User: The target is a lipid/polyisoprenoid-binding YceI-like domain-containing protein from Bacteroidota, possibly just one domain of it.

Target sequence: MKQTISILSLAVLLAACGGTSSDSAKTEEKKEAAVAAGNAYVIDTVTTTVDWRATHKGGLAPRFGIISINDGTLTVDNGVVTAGNFVINLAALKVDTASVTEPGKKAADLENHLKSPDFFDVAKYPTAKFVITKVAPYDSTQQKSLLPGATNLISGNLTLKDSTLNITFPAQIIIAGNDVTAHAKFTIDRSAWGVHYKTEGSPENWAISKDVELGFTLKANKK

Starting binder, a 64-residue minibinder: SRQEQIDRLLKIFYGLDGIEDEFDAYLHAKRDRGEKPSPEDKRFLRELYAVMKVVVNRIFALRR

Predicted starting complex, target first:
Amino acid sequence: MKQTISILSLAVLLAACGGTSSDSAKTEEKKEAAVAAGNAYVIDTVTTTVDWRATHKGGLAPRFGIISINDGTLTVDNGVVTAGNFVINLAALKVDTASVTEPGKKAADLENHLKSPDFFDVAKYPTAKFVITKVAPYDSTQQKSLLPGATNLISGNLTLKDSTLNITFPAQIIIAGNDVTAHAKFTIDRSAWGVHYKTEGSPENWAISKDVELGFTLKANKK
Amino acid sequence: SRQEQIDRLLKIFYGLDGIEDEFDAYLHAKRDRGEKPSPEDKRFLRELYAVMKVVVNRIFALRR
Repeated sequence: MKQTISILSLAVLLAACGGTSSDSAKTEEKKEAAVAAGNAYVIDTVTTTVDWRATHKGGLAPRFGIISINDGTLTVDNGVVTAGNFVINLAALKVDTASVTEPGKKAADLENHLKSPDFFDVAKYPTAKFVITKVAPYDSTQQKSLLPGATNLISGNLTLKDSTLNITFPAQIIIAGNDVTAHAKFTIDRSAWGVHYKTEGSPENWAISKDVELGFTLKANKK
Repeated sequence: SRQEQIDRLLKIFYGLDGIEDEFDAYLHAKRDRGEKPSPEDKRFLRELYAVMKVVVNRIFALRR
């Protein structure tokens, strides 16, 4: 059972959306970027994937797909990731056709809507950015995580539209010779970045959840 | 049969989904004119979603 947020000491806000399989990313004000140290690694944009998933219509019709990364780099010193900078291509956001099966509905229409001012407003904000601010060891005796095999807590500034917020989430990072691989799965609240479409109340949030589950599998090779 | 009941409830849900699509288009047209949803518009959505939620919950109960 998890309890989070500034009001949880007396007013219990239960996770009524039980069955989440990922940690909620801690969301805070923007922080200073981490200082790069050590060797540079460049992500492999072909093998690196970012998955998204949102509850829709109370779970009857979940929406999901992928988001591409344009480019990214990270640095490693003494077996520890020290910094990273990633550019995400929202203009190439894809909706998986398997998630849009209602008669008369098309994945392409949802893609267009997600790129519109109701959501990401891609004409104005074609990219999102993630900049690592801290990478700490994960200690399961201090904090429980839903991510199997977590090795680290990653904190970074996520820029969506005109908002930048610091998010912290568990990740599995494996550094082996010339290769870095990383895996994470976590949830963010899109309304924190100003993506408010149908987040105004209980019925609308039931229709399209403000919580979005993000997952990535990243591969990077030494430069 | 249980599956027949589920199938009928899905058809009801798709009908409600179509009503939502048309009402969303109506609201987007108002927004494009610089107008906000009226109290009556907000009530319509609240009631529509309440009915949709009941239908979805019945489907899940039958699928269990």

Where does the binder sit?

Model: Two of its helices face a site made mostly of target loops: K57 to L60, E102 to K105, D118, and Y197 to A207. All structures and binding effects here are computed, and none comes from an experiment.

User: Each step mutates the baseline, the best binder so far. Does Y49M reduce its affinity for the target?

Model: No, predicted affinity stays about level, so the baseline stands. On helix 2, the tyrosine hydrogen-bonds to target K198 and rests against P203, E204 and A207. Methionine trades all that for contact with W206, suggesting the hydrogen bond is dispensable.

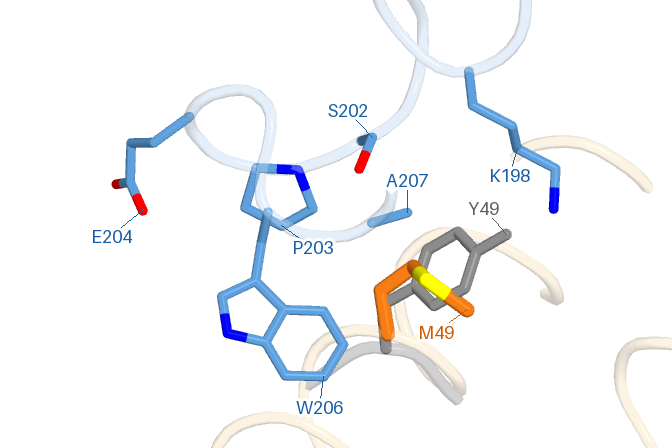
Y49M near target K198, P203 and W206, with the old side chain gray, the new one orange and target residues blue. Throughout, dashed lines are the polar contacts of just the one model drawn; some don't hold up in repeat predictions, and the text doesn't count them.

User: Could Y14I boost binding?

Model: No, modelled binding hardly moves, and Y14 stays. This helix 1 tyrosine lies against target E102 and P103, while isoleucine reaches only P103. The ring's extra reach seems to add little.

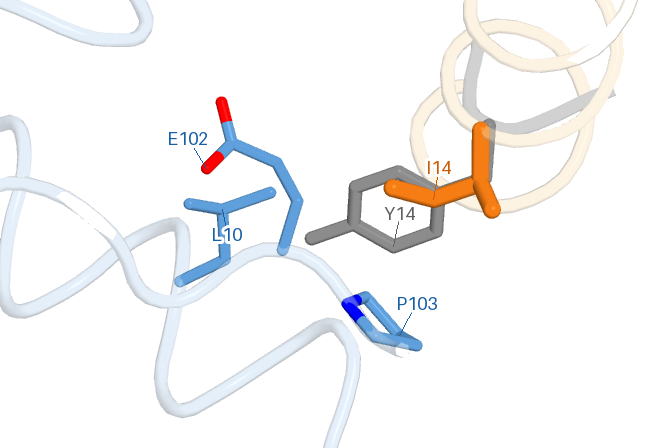
Y14I near target E102 and P103, with the old binder laid onto the new pose.

User: Does K53V tend to improve or spoil binding?

Model: It improves predicted binding and becomes the baseline. The helix 2 lysine leans on target W206 without forming a salt bridge. Valine touches both W206 and P203, and binder R46 picks up contact with target S202. A compact hydrophobic group probably suits those two rings better than a long, charged one.

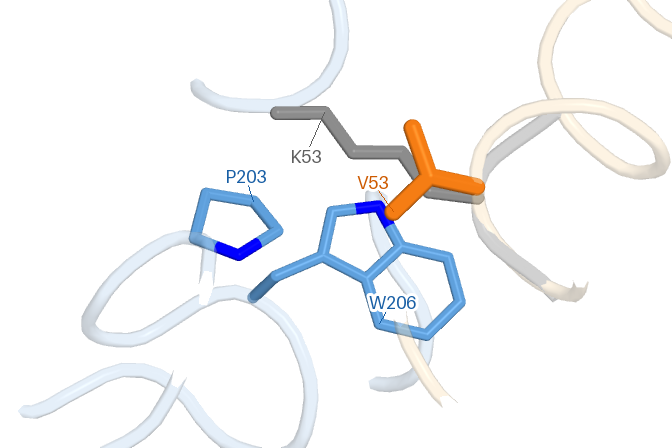
K53V beside target P203 and W206, with the old binder laid onto the new pose.

User: Does D21I lower affinity?

Model: Yes, computed affinity falls, so D21 stays. This helix 1 aspartate forms a salt bridge with target K105, which isoleucine only grazes. The R46 contact with S202 also goes, but losing the charge pair is the likelier cause.

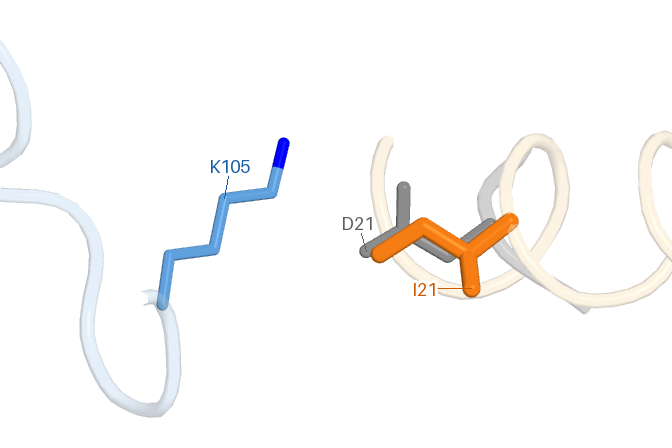
D21I beside target K105.

User: Could V56I strengthen binding?

Model: No, it is predicted to weaken it sharply, and V56 stays. Both side chains sit on helix 2 against target L60 and W206, but their neighbours shift. Binder F13 gains W206 and Y49 gains G201 and S202, while R46 loses S202, V53 loses P203 and I59 loses L60. The space may be too tight for one more carbon.

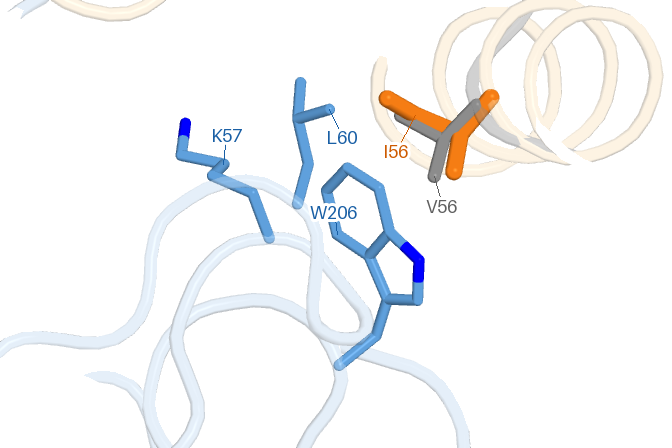
V56I among target K57, L60 and W206.

User: Is A25G likely to help or hurt?

Model: Neither, by the prediction, so the baseline is unchanged. This helix 1 position makes no lasting target contact as alanine or glycine. Glycine generally destabilizes helices, but no clear cost shows here.

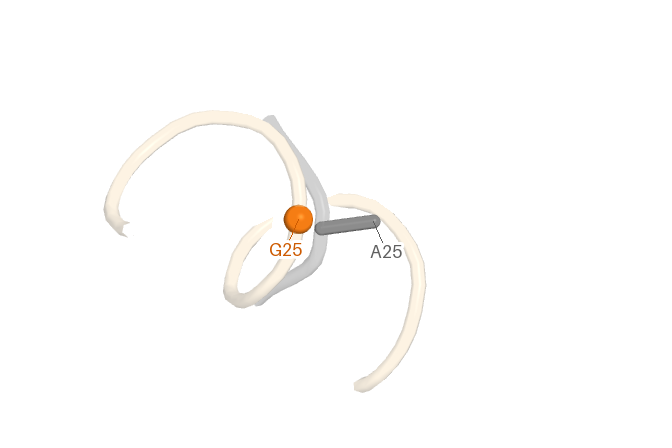
A25G, with no target residue near enough to draw.

User: Does M52E reduce affinity?

Model: No, it raises predicted affinity and joins K53V in the baseline. On helix 2, methionine lies against target K57 and W206. Glutamate keeps the W206 contact and forms a salt bridge with K57, plausibly giving the lysine a better partner. Binder Y49 also settles against G201 and S202, while R46 leaves S202.

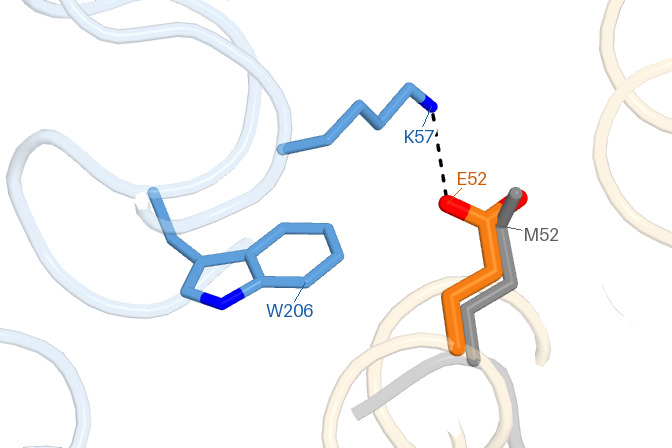
M52E beside target K57 and W206.

User: Could Y49F boost binding?

Model: No, binding is expected to stay level, and Y49 remains. Phenylalanine keeps the tyrosine's contacts with target G201, S202 and A207 and adds one with K198. The hydroxyl again appears unnecessary.

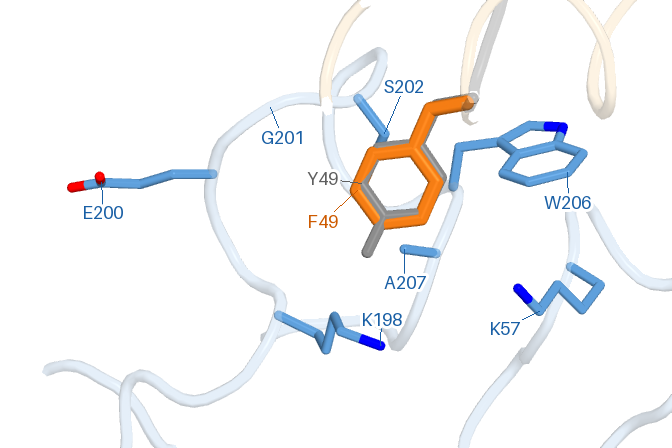
Y49F near target K198, G201, S202 and A207.

User: Does V56E tend to improve or spoil binding?

Model: It spoils modelled binding badly, so valine stays. Glutamate still meets target L60 and W206, adding contact with G58 and a hydrogen bond to W206. Binder F13 and Y49 also reach W206, while F60 loses G59. Burying a charge probably costs far more than these gains repay, and like isoleucine, glutamate is larger than valine.

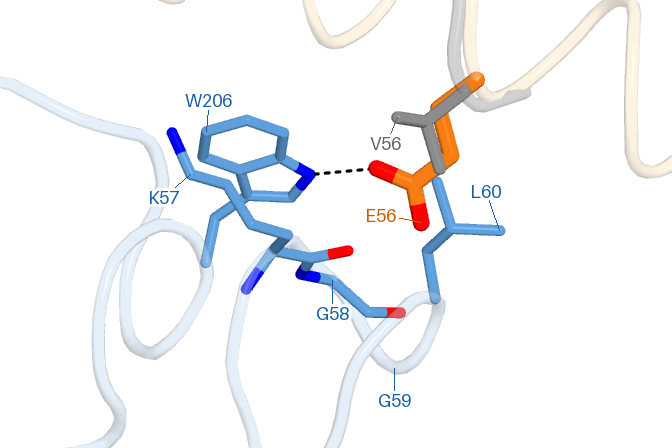
V56E among target G58, L60 and W206.

User: Does R46Q weaken affinity?

Model: No, predicted affinity is much the same, and R46 stays. Arginine and glutamine both merely brush target G201 from helix 2, so there seems little to lose.

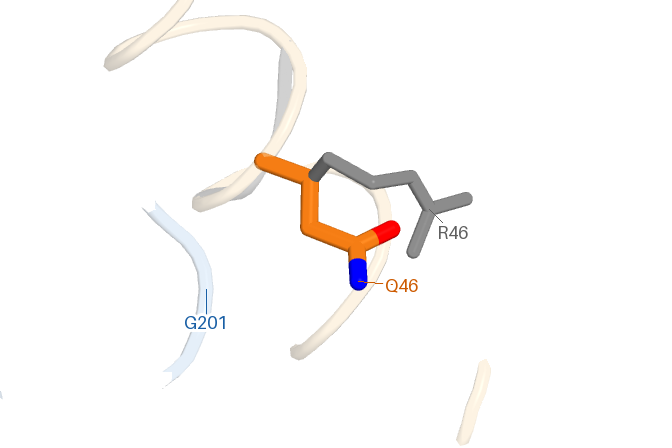
R46Q near target G201, with the old binder laid onto the new pose.

User: Could Y49R tighten binding?

Model: No, computed binding drops steeply, and the baseline stands. Arginine swaps the tyrosine's contacts with target G201, S202 and A207 for P203 and W206, and brings its positive charge close to K198. Binder E20 loses its salt bridge to that lysine, H28 moves its hydrogen bond from D118 to Y197, and E52 gains one to W206. Since uncharged methionine and phenylalanine are tolerated, repulsion is the likely problem.

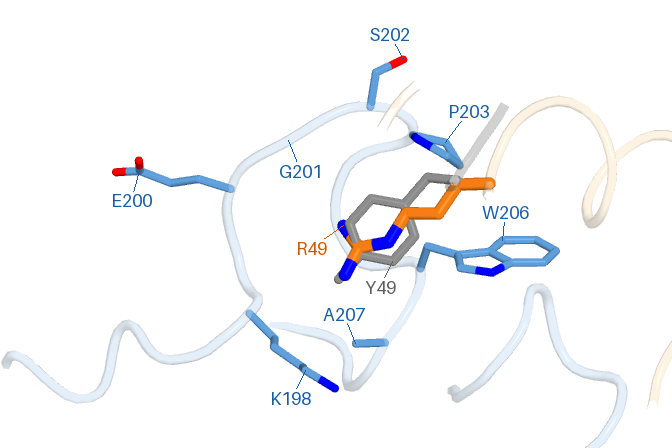
Y49R near target K198, P203 and W206.

User: Would L10Y improve binding or spoil it?

Model: It is predicted to spoil it, so L10 stays. Both residues touch target L60 from helix 1, though binder Y49 loses G201 and S202 while R46 regains S202. The bulkier ring may nudge the binder, but the contacts give no clear explanation.

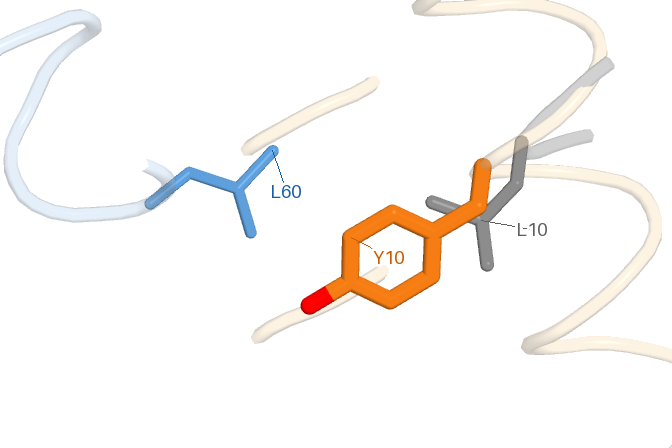
L10Y beside target L60.

User: Does E52Q reduce affinity?

Model: No, modelled affinity holds about steady, and E52 is kept. Glutamine still lies against target W206 and replaces the K57 salt bridge with a hydrogen bond. A polar group that reaches the lysine appears sufficient, even without a charge.

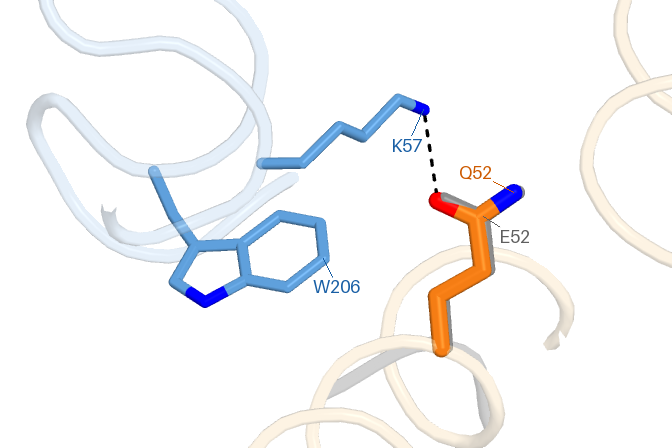
E52Q beside target K57 and W206.

User: Could F60N boost binding?

Model: No, predicted binding weakens, so F60 stays. This helix 2 ring covers target G58, G59 and L60, whereas asparagine scarcely reaches G58. Glycines leave the backbone exposed, which probably suits a broad, flat side chain.

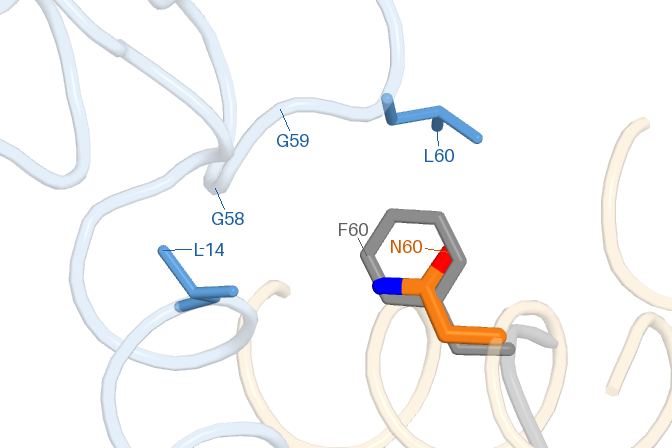
F60N near target G58, G59 and L60.

User: Does R8I tend to help or harm binding?

Model: It seems to do neither in the prediction, and R8 stays. Neither residue at this helix 1 position holds a contact with the target. Binder H28 loses some packing against target D118, without evident cost.

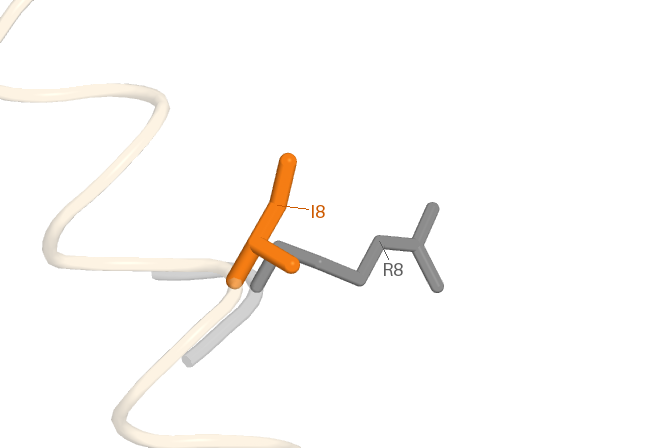
R8I, with no target residue near enough to draw.

User: Does E52A lower affinity?

Model: Yes, computed affinity declines, and the baseline stands. Alanine still touches target W206 but cannot bond with K57, supporting the idea that the polar link matters.

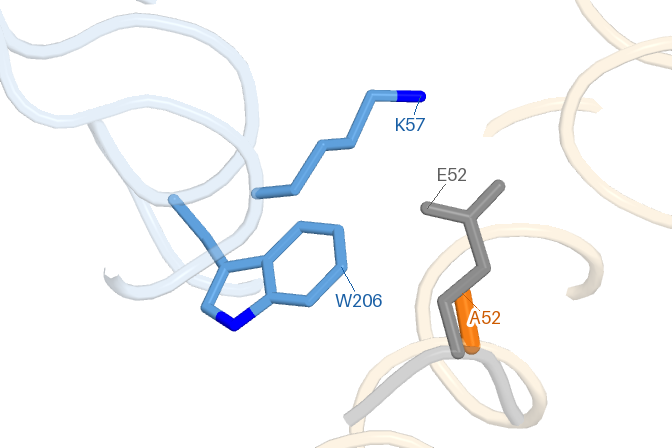
E52A beside target K57 and W206.

User: Could E52D strengthen binding?

Model: No, a large loss is predicted, so E52 stays. Aspartate keeps the charge and the contact with target W206, but is one carbon shorter and misses K57. Binder Y49 loses G201 and gains W206, and R46 touches S202. An unpaired charge beside the tryptophan may explain why the loss exceeds alanine's.

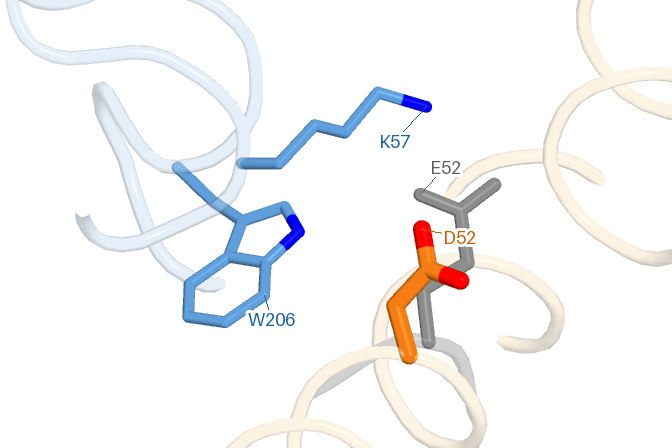
E52D beside target K57 and W206.

User: Which design comes out best?

Model: The one carrying M52E+K53V. It is predicted to bind far better than the starting binder, and its interface is modelled with confidence.

Final sequence: SRQEQIDRLLKIFYGLDGIEDEFDAYLHAKRDRGEKPSPEDKRFLRELYAVEVVVVNRIFALRR

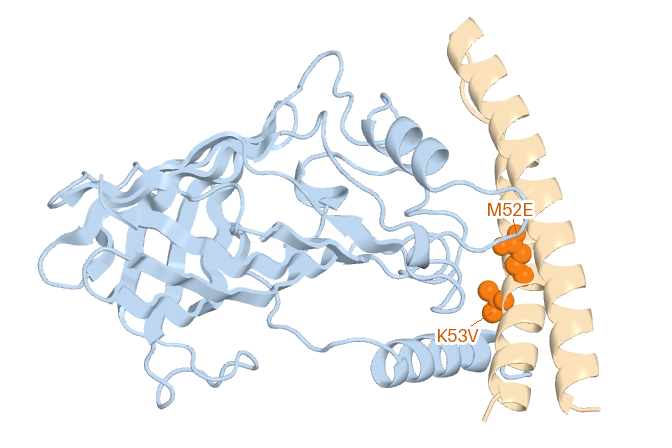
The final complex, with the target pale blue, the binder pale orange and the side chains changed by M52E+K53V as orange spheres.

User: What does this target want from a binder?

Model: The predictions favor a close hydrophobic fit around target L60 and W206. That means compact valines at binder positions 53 and 56, leucine over tyrosine at 10, and a broad ring at 60 to cover G58 to L60.

They also favor partners for the target's lysines. Binder position 52 wants a polar side chain long enough to reach K57, either glutamate or glutamine, and D21 pairs with K105. Binder D17, E20 and D24 make further salt bridges with K57, K105 and K198, while F13 packs against K57 and L60, and H28 and R31 engage D118. These are not mutated, so their individual worth is unknown.

Binder positions 8, 14, 25 and 46 tolerate the replacements tried, and 49 accepts methionine or phenylalanine. The changes to avoid are extra bulk or charge at 56, a positive charge at 49 near target K198, a short side chain at 52, and loss of the acid at 21 or the ring at 60.